# Fitting an antibody Fv to a cytidyltransferase-like protein

This site on a cytidyltransferase-like protein from Micrococcales poses a mixed chemical problem. An exposed strand offers backbone hydrogen bonds and small hydrophobic side chains, while a nearby helix sets leucine beside charged glutamate and arginine. A binder has to cover the nonpolar surface while accommodating the polar groups around it.

Target: MSKPFRHGLALGKFYPLHAGYSNLIRKALRQCDEVTVQLLVNSAETNPLKTRLTWLQQEHPNANIVAGVDDSEVDFDSPTAWDEHMRAIERLLPKPIDAAFTSNECSAELVRRLGALWVQVDPG

Starting Fv: VH: QVQLVQSGAEVKKPGASVKVSCKASGYNFNYYAISWVRQAPGQGIEWMGWINPDDGTTNYAQKVQGRVTMTTDRSTSTAYMDLRSLRSDDTAVYYCARAEIIYIVNTPPRITIDVWGQGTTVTVSS VL: DVVMTQSPLSLPVTLGQPASISCRSSQSFSGSFSSFFLNWFQQRPGQSPRRLIYKISSRDSGVPDRFSGSGSGTDFTLKISRVEAEDVGFYYCMQSIQTTGTFGGGTKVEIK

Folding the sequences together gives this model.
Amino acid sequence: MSKPFRHGLALGKFYPLHAGYSNLIRKALRQCDEVTVQLLVNSAETNPLKTRLTWLQQEHPNANIVAGVDDSEVDFDSPTAWDEHMRAIERLLPKPIDAAFTSNECSAELVRRLGALWVQVDPG
Amino acid sequence: QVQLVQSGAEVKKPGASVKVSCKASGYNFNYYAISWVRQAPGQGIEWMGWINPDDGTTNYAQKVQGRVTMTTDRSTSTAYMDLRSLRSDDTAVYYCARAEIIYIVNTPPRITIDVWGQGTTVTVSS
Amino acid sequence: DVVMTQSPLSLPVTLGQPASISCRSSQSFSGSFSSFFLNWFQQRPGQSPRRLIYKISSRDSGVPDRFSGSGSGTDFTLKISRVEAEDVGFYYCMQSIQTTGTFGGGTKVEIK
């Protein structure tokens, strides 16, 4: 029995850590044959990336989790900032996705550019 | 803009040491690795190792293990590669390169090189 | 260590014609994230290398669309659909599926 999606993206900063992020990952794992969990940090942030990775690994030991840097400008009205943000996401994706699982921080522009269905998960 | 500017050419005798510097600018130095590679005259590219400036962790290629030390100075955003006990076959252009660190849980971190310095020629001759 | 074997070592090409460069790995690329660790670099005469392709097939910023990458497992290919004069130089594949990355031996592209 195949799940609705072949490859899902679960994207977030995962800080501050809370159950809503774990629910996002669990929902992606239930609905996708394969899930890439992407932790993107801006290099100007002071919160340790390694601390967030350790938590994700402890909570979701079977998830495919990758992390890296996204230094793009946070300006959802800027086409240039979106281009840079999408390149960071694409750089850390091993293969195309057909679903994106995000908090209410992500916009319809993200999923339009990825060509994927948006599944919004409220942190709750 | 991301730039890596290396120290100038060096001429050394066998048995000496060389220390090449690599000044980084245009990005947050602590969040990217610095990789070192070399290219002997008329030869391909040999990866020597890399350093994570955030925690000082190093990974050295087996061929240079024991002769190389890679360090960083975070206050000046500068990386250093020190190669000791030089031999004539260490004659090469040495490059520093910025690399994105890719963290995959349950595995050691790995890097992908994206931006290169201009190179530093090191000549080792009697 | 993983050995990357490139062929041909020298590739003379007529301007406007296609070029194809092969890279073979001694170890198969497998697993969910393996694509991250195969990259291609160009080194023009007298210059530092620059990245052309990352993740097997993704063009880096500013790289013309005449460059493409493909492959899986142990066999990878860089193609130039129509060679231009500025494409002269050396091309290298690189693996980093282990902590000790390695480069292929290089392919010299030149205009005949």

All structures and binding effects here are computed rather than measured. Numbering runs sequentially along each chain. Binder residues are marked VH or VL, and unmarked residues are the target's. Each mutant is compared with the template, the best design so far.

## 1. VH Y31L and VH E100F

This mutant is predicted to associate with the target more readily than the starting Fv. In CDR-H1, VH Leu31 keeps the tyrosine's contacts with Ser43 and Val69 and adds Asp71. In CDR-H3, VH Phe100 gives up the glutamate's salt bridge to Arg91 but lies against Gly68, Val69, Arg91 and Leu92.

Broader nonpolar coverage may outweigh the losses, which include the backbone hydrogen bond from VH Val105 to Ile65, though this comparison cannot divide the credit. Both swaps enter the template.

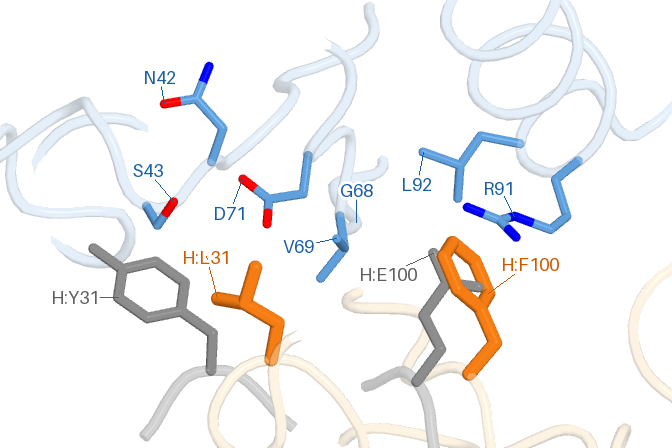
VH Y31L and VH E100F near Ser43, Val69, Arg91 and Leu92, with old side chains gray, new ones orange and target residues blue. Here and below, any dashes link polar atoms that lie close in one sampled model; the text follows the consensus of the predictions, so the two can differ.

## 2. VH L31Y and VL F33Y

These swaps are expected to leave the Fv binding less tightly. VH Tyr31 keeps the leucine's partners and adds Asn42. In CDR-L1, VL Tyr33 stays against Asn64 and Val66 and gains a hydrogen bond to the Ile65 backbone. VH Val105 also regains its backbone bond, while VL Ser32 loses its packing against Asn64. Extra hydrogen bonds evidently do not guarantee improvement, and neither swap is kept.

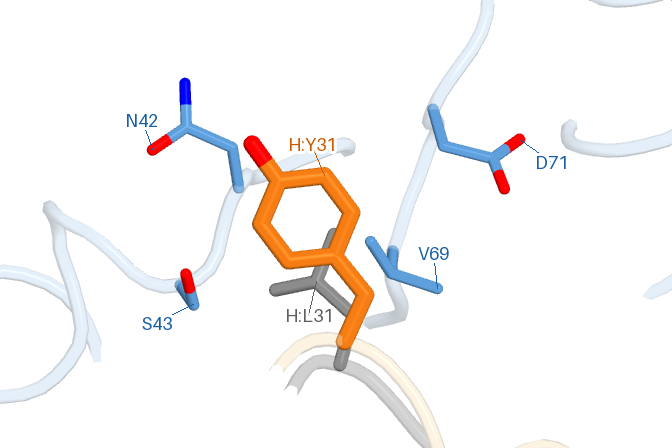
VH L31Y beside Asn42, Ser43, Val69 and Asp71.

## 3. VH Y32F and VH I102P

Predicted affinity drops sharply. VH Phe32 touches Val69 as the tyrosine does, but VH Pro102 loses the isoleucine's contact with Leu92 and only grazes Val66 and Ala67. Proline may also constrain CDR-H3 beside its pairing with the target strand, making it the likelier culprit. The template stands.

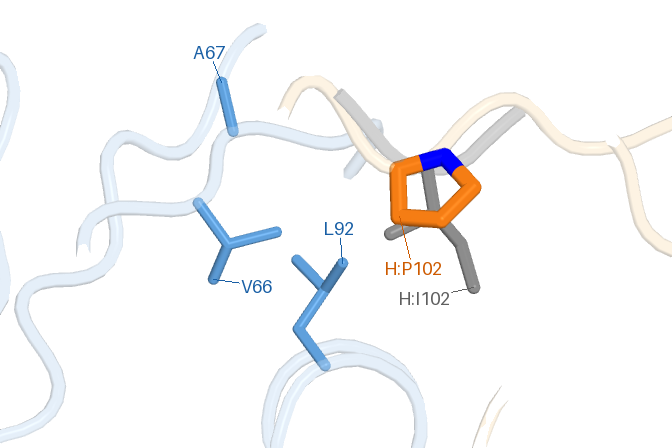
VH I102P with Val66, Ala67 and Leu92.

## 4. VH N28M

The computed effect on binding is essentially null. VH Asn28 only brushes Ser43 and Asp71, whereas methionine settles against Ser43. Contact with this small polar residue seems to offer little, so asparagine stays.

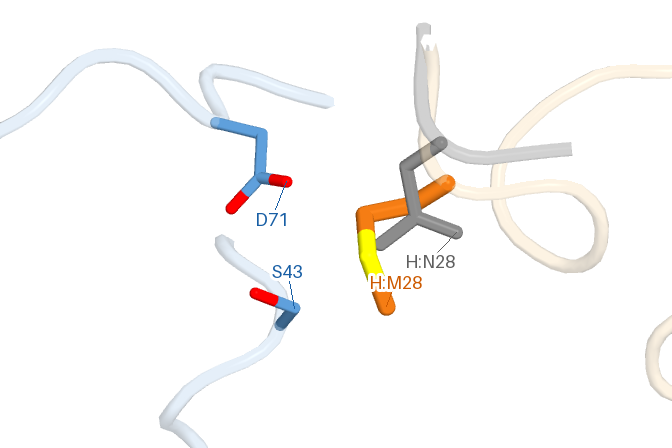
VH N28M near Ser43 and Asp71.

## 5. VL S35P

The mutant is predicted to associate about as readily as the template. VL Ser35 hydrogen-bonds to the Pro94 backbone, and proline instead rests against that residue. One interaction may compensate for the other. The swap is not adopted.

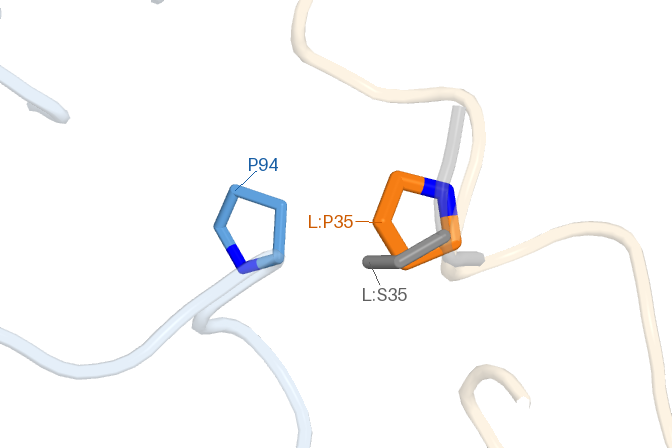
VL S35P next to Pro94.

## 6. VL Y54F

This framework swap is expected to leave binding about as tight. Removing the hydroxyl ends a hydrogen bond to Glu90, and the ring's contact shifts from Glu90 to Arg91. That bond appears dispensable, although the template keeps tyrosine.

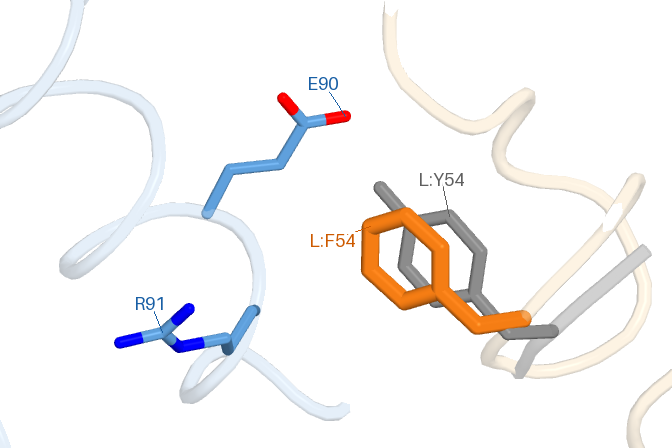
VL Y54F beside Glu90 and Arg91.

## 7. VL F33D and VL K55P

Predicted affinity falls steeply, and the Fv cannot be placed reliably on the target, so the new contacts are unknown. In the template, VL Phe33 covers Asn64 and Val66. VL Lys55, in CDR-L2, forms a salt bridge with Glu90 and hydrogen bonds to the Glu90 and Leu93 backbones.

Aspartate is a poor match for valine, and proline supplies neither a charge nor a hydrogen-bond donor. Either could be responsible, and both are discarded.

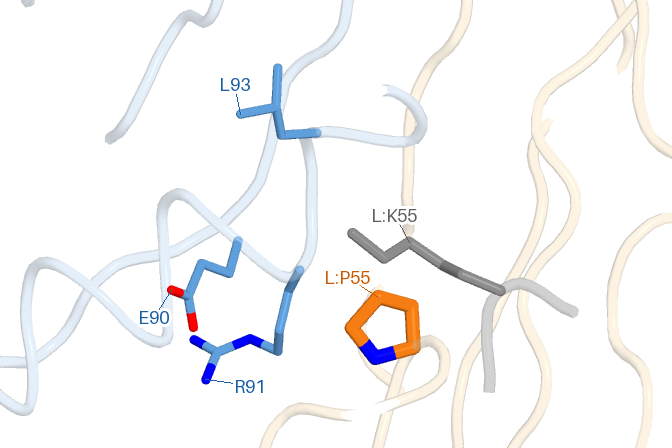
VL K55P with Glu90, Arg91 and Leu93.

## 8. VL K55L

The modelled effect on binding is unfavorable. Leucine leans against Arg91 but forfeits the lysine's salt bridge and backbone hydrogen bonds, and VL Tyr54 loses its bond to Glu90. Gains elsewhere, including VL Phe36 reaching Val66, do not compensate. This end of the helix probably prefers a positively charged donor, and VL Lys55 stays.

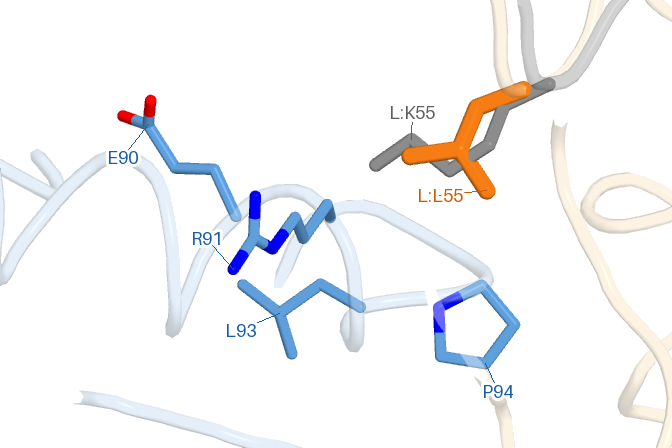
VL K55L near Glu90, Arg91, Leu93 and Pro94.

## 9. VH F100P and VL Y54W

This mutant is predicted to associate far less readily. VH Pro100 retains Arg91 but leaves Gly68, Val69 and Leu92. VL Trp54 lies against Glu90 and Arg91 without the tyrosine's hydrogen bond, and the VL Lys55 salt bridge disappears. Lost nonpolar coverage and disturbed charge pairing may both contribute. The template is unchanged.

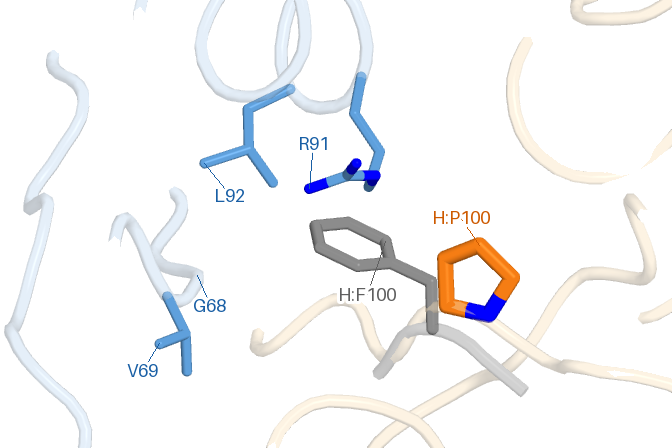
VH F100P with Gly68, Val69, Arg91 and Leu92.

## 10. VH Y103F

The Fv is expected to bind about as tightly as before. Either ring at this CDR-H3 position contacts Leu49 and Ala67, and the main-chain hydrogen bond with Ala67 persists. The hydroxyl seems to add little, and the swap is not carried forward.

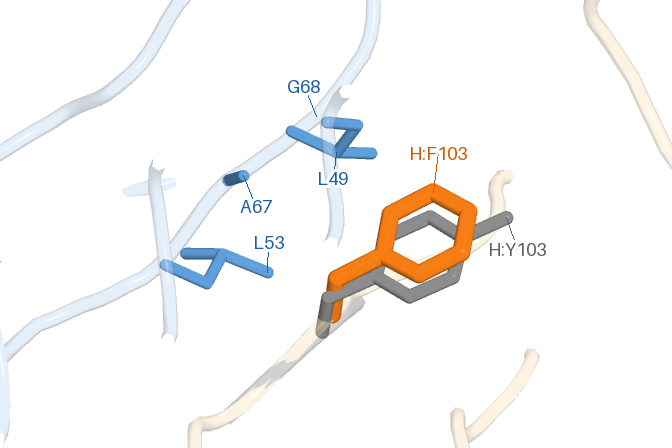
VH Y103F among Leu49, Leu53, Ala67 and Gly68.

## 11. VH I101R and VL S32Q

Computed affinity goes down. VH Arg101, like the isoleucine, only skims Ala67 and Gly68, while VL Gln32 preserves the serine's hydrogen bond and packing with Asn64. The contacts do not explain the decline. Neither swap is kept.

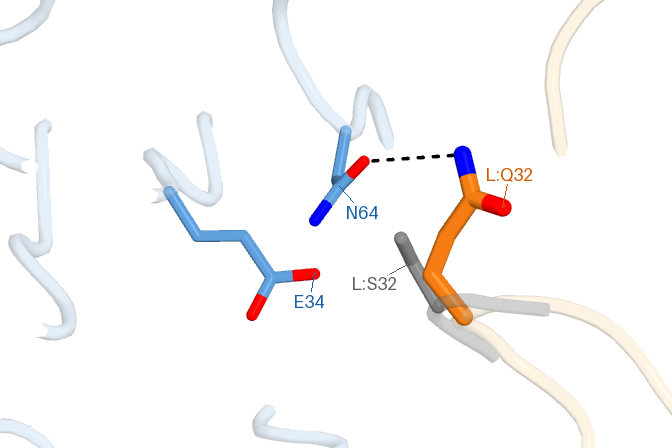
VL S32Q near Glu34 and Asn64.

## 12. VH L31Y

Made alone, this reversal has an unfavorable predicted effect on binding. Tyrosine keeps Ser43 and Val69 but loses Asp71, while VH Val105 recovers its backbone bond to Ile65. This isolates a preference for VH Leu31, which stays. Tyrosine does reach Asp71 in mutant 2, which also fares worse, so the ring's bulk or shape is a more consistent explanation than that lost contact.

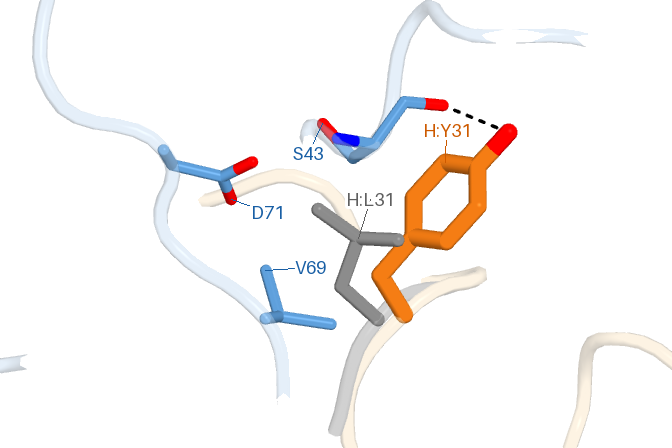
VH L31Y with Ser43, Val69 and Asp71.

## 13. VL F36L

The mutant is predicted to associate more readily than the template. In CDR-L1, leucine retains the phenylalanine's contacts with Leu92 and Pro94 and gives up Leu93. Meanwhile, VL Phe33 gains Thr36 and Pro94, suggesting that the smaller side chain lets the loop seat more closely. VL F36L joins the template.

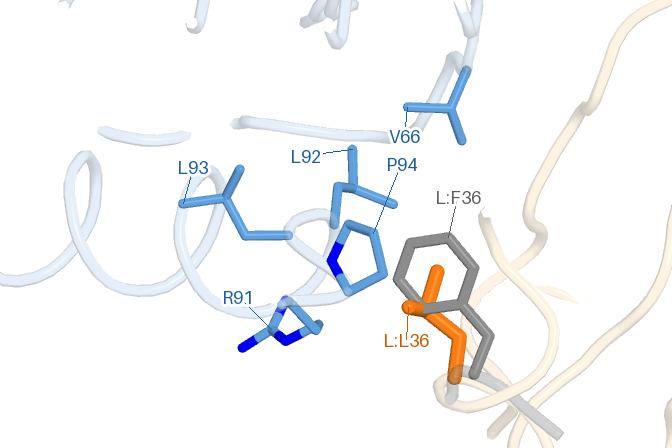
VL F36L beside Val66, Leu92, Leu93 and Pro94.

## 14. VH I102F

This swap is expected to loosen binding. Phenylalanine touches Leu92 as isoleucine does, and VH Tyr32 even gains a hydrogen bond to Arg91, so the contacts offer no clear cause. A branched aliphatic side chain may simply fit better. VH Ile102 stays.

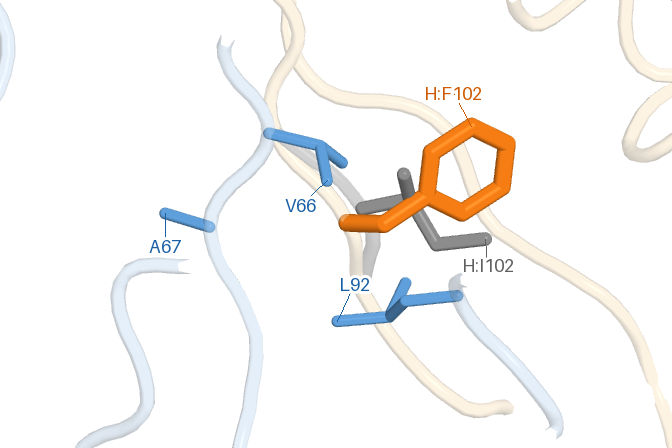
VH I102F near Val66, Ala67 and Leu92.

## 15. VH L31M and VL S32K

Predicted affinity is roughly flat. VH Met31 keeps Asn42, Ser43 and Val69 and exchanges Asp71 for Val41. VL Lys32 trades the hydrogen bond to Asn64 for a salt bridge with Glu34. Elsewhere, VL Ser58 bonds to Glu90, but VH Phe100 loses Gly68 and Leu92. Gains and losses may cancel, and the template stands.

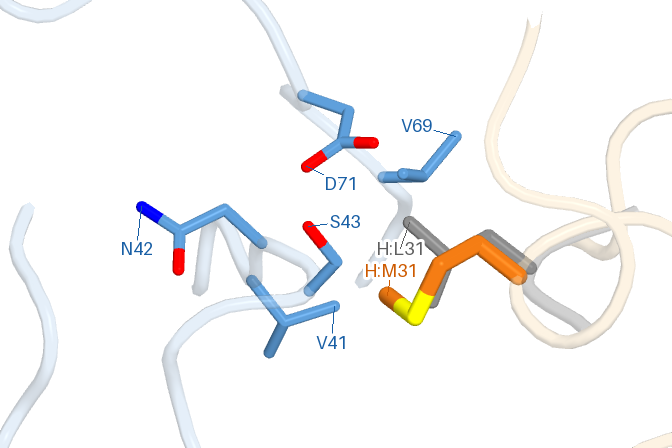
VH L31M among Val41, Asn42, Ser43, Val69 and Asp71.

## 16. VH N28T

The modelled effect on binding is about neutral. In the current template VH Asn28 hydrogen-bonds to Ser43, whereas threonine bonds to Asp71. VH Phe100 again loses Gly68 and Leu92 without evident cost, a caution against overvaluing those contacts. The swap is not adopted.

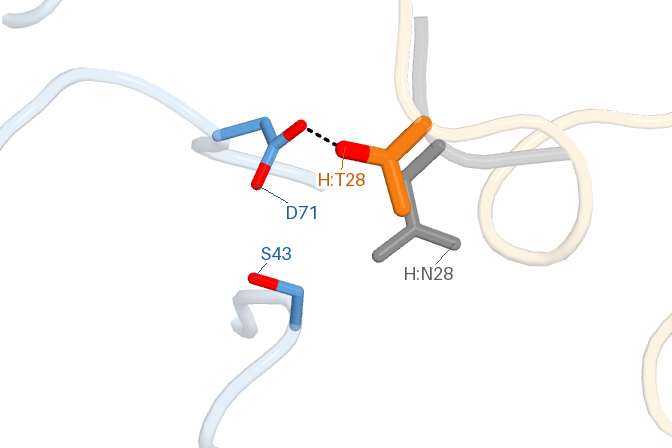
VH N28T with Ser43 and Asp71.

## What the predictions favor

The best design is mutant 13, carrying VH Y31L, VH E100F and VL F36L. It is predicted to bind better than the starting Fv, and its interface is modelled with confidence.

Final Fv: VH: QVQLVQSGAEVKKPGASVKVSCKASGYNFNLYAISWVRQAPGQGIEWMGWINPDDGTTNYAQKVQGRVTMTTDRSTSTAYMDLRSLRSDDTAVYYCARAFIIYIVNTPPRITIDVWGQGTTVTVSS VL: DVVMTQSPLSLPVTLGQPASISCRSSQSFSGSFSSLFLNWFQQRPGQSPRRLIYKISSRDSGVPDRFSGSGSGTDFTLKISRVEAEDVGFYYCMQSIQTTGTFGGGTKVEIK

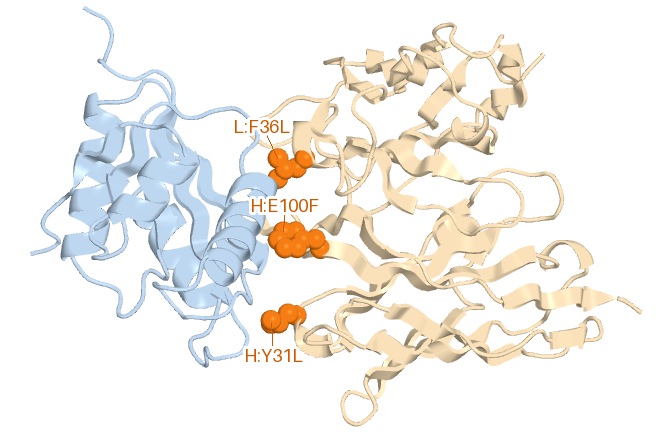
The whole final complex, with the target pale blue, the binder pale orange and side chains that differ from the start as orange spheres.

The predictions favor a hydrophobic CDR-H3 along the target strand. VH Phe100 spans Val69 and Leu92, although its benefit is never tested alone, and VH Ile102 meets Leu92. VH position 103 pairs with the Ala67 backbone as either tyrosine or phenylalanine, while the unvaried VH Ile104 and VH Val105 cover Val66, Ile65 and Leu53.

On the flanks, leucine is preferred to the original aromatic residue at VH 31 and VL 36, and VL Phe33 lies over Val66 and Pro94. The best-supported polar feature is VL Lys55, whose charge and donors complement Glu90 and the nearby backbone. VH 28 and VL 35 tolerate the swaps tried, and VL Tyr54 can spare its hydroxyl.

The predictions argue against replacing VL Lys55 with a nonpolar residue or putting an aromatic ring at VH 31 or VH 102. Proline at VH 100, VH 102 or VL 55 is also best avoided, since every large predicted loss includes one of these, though always alongside another swap.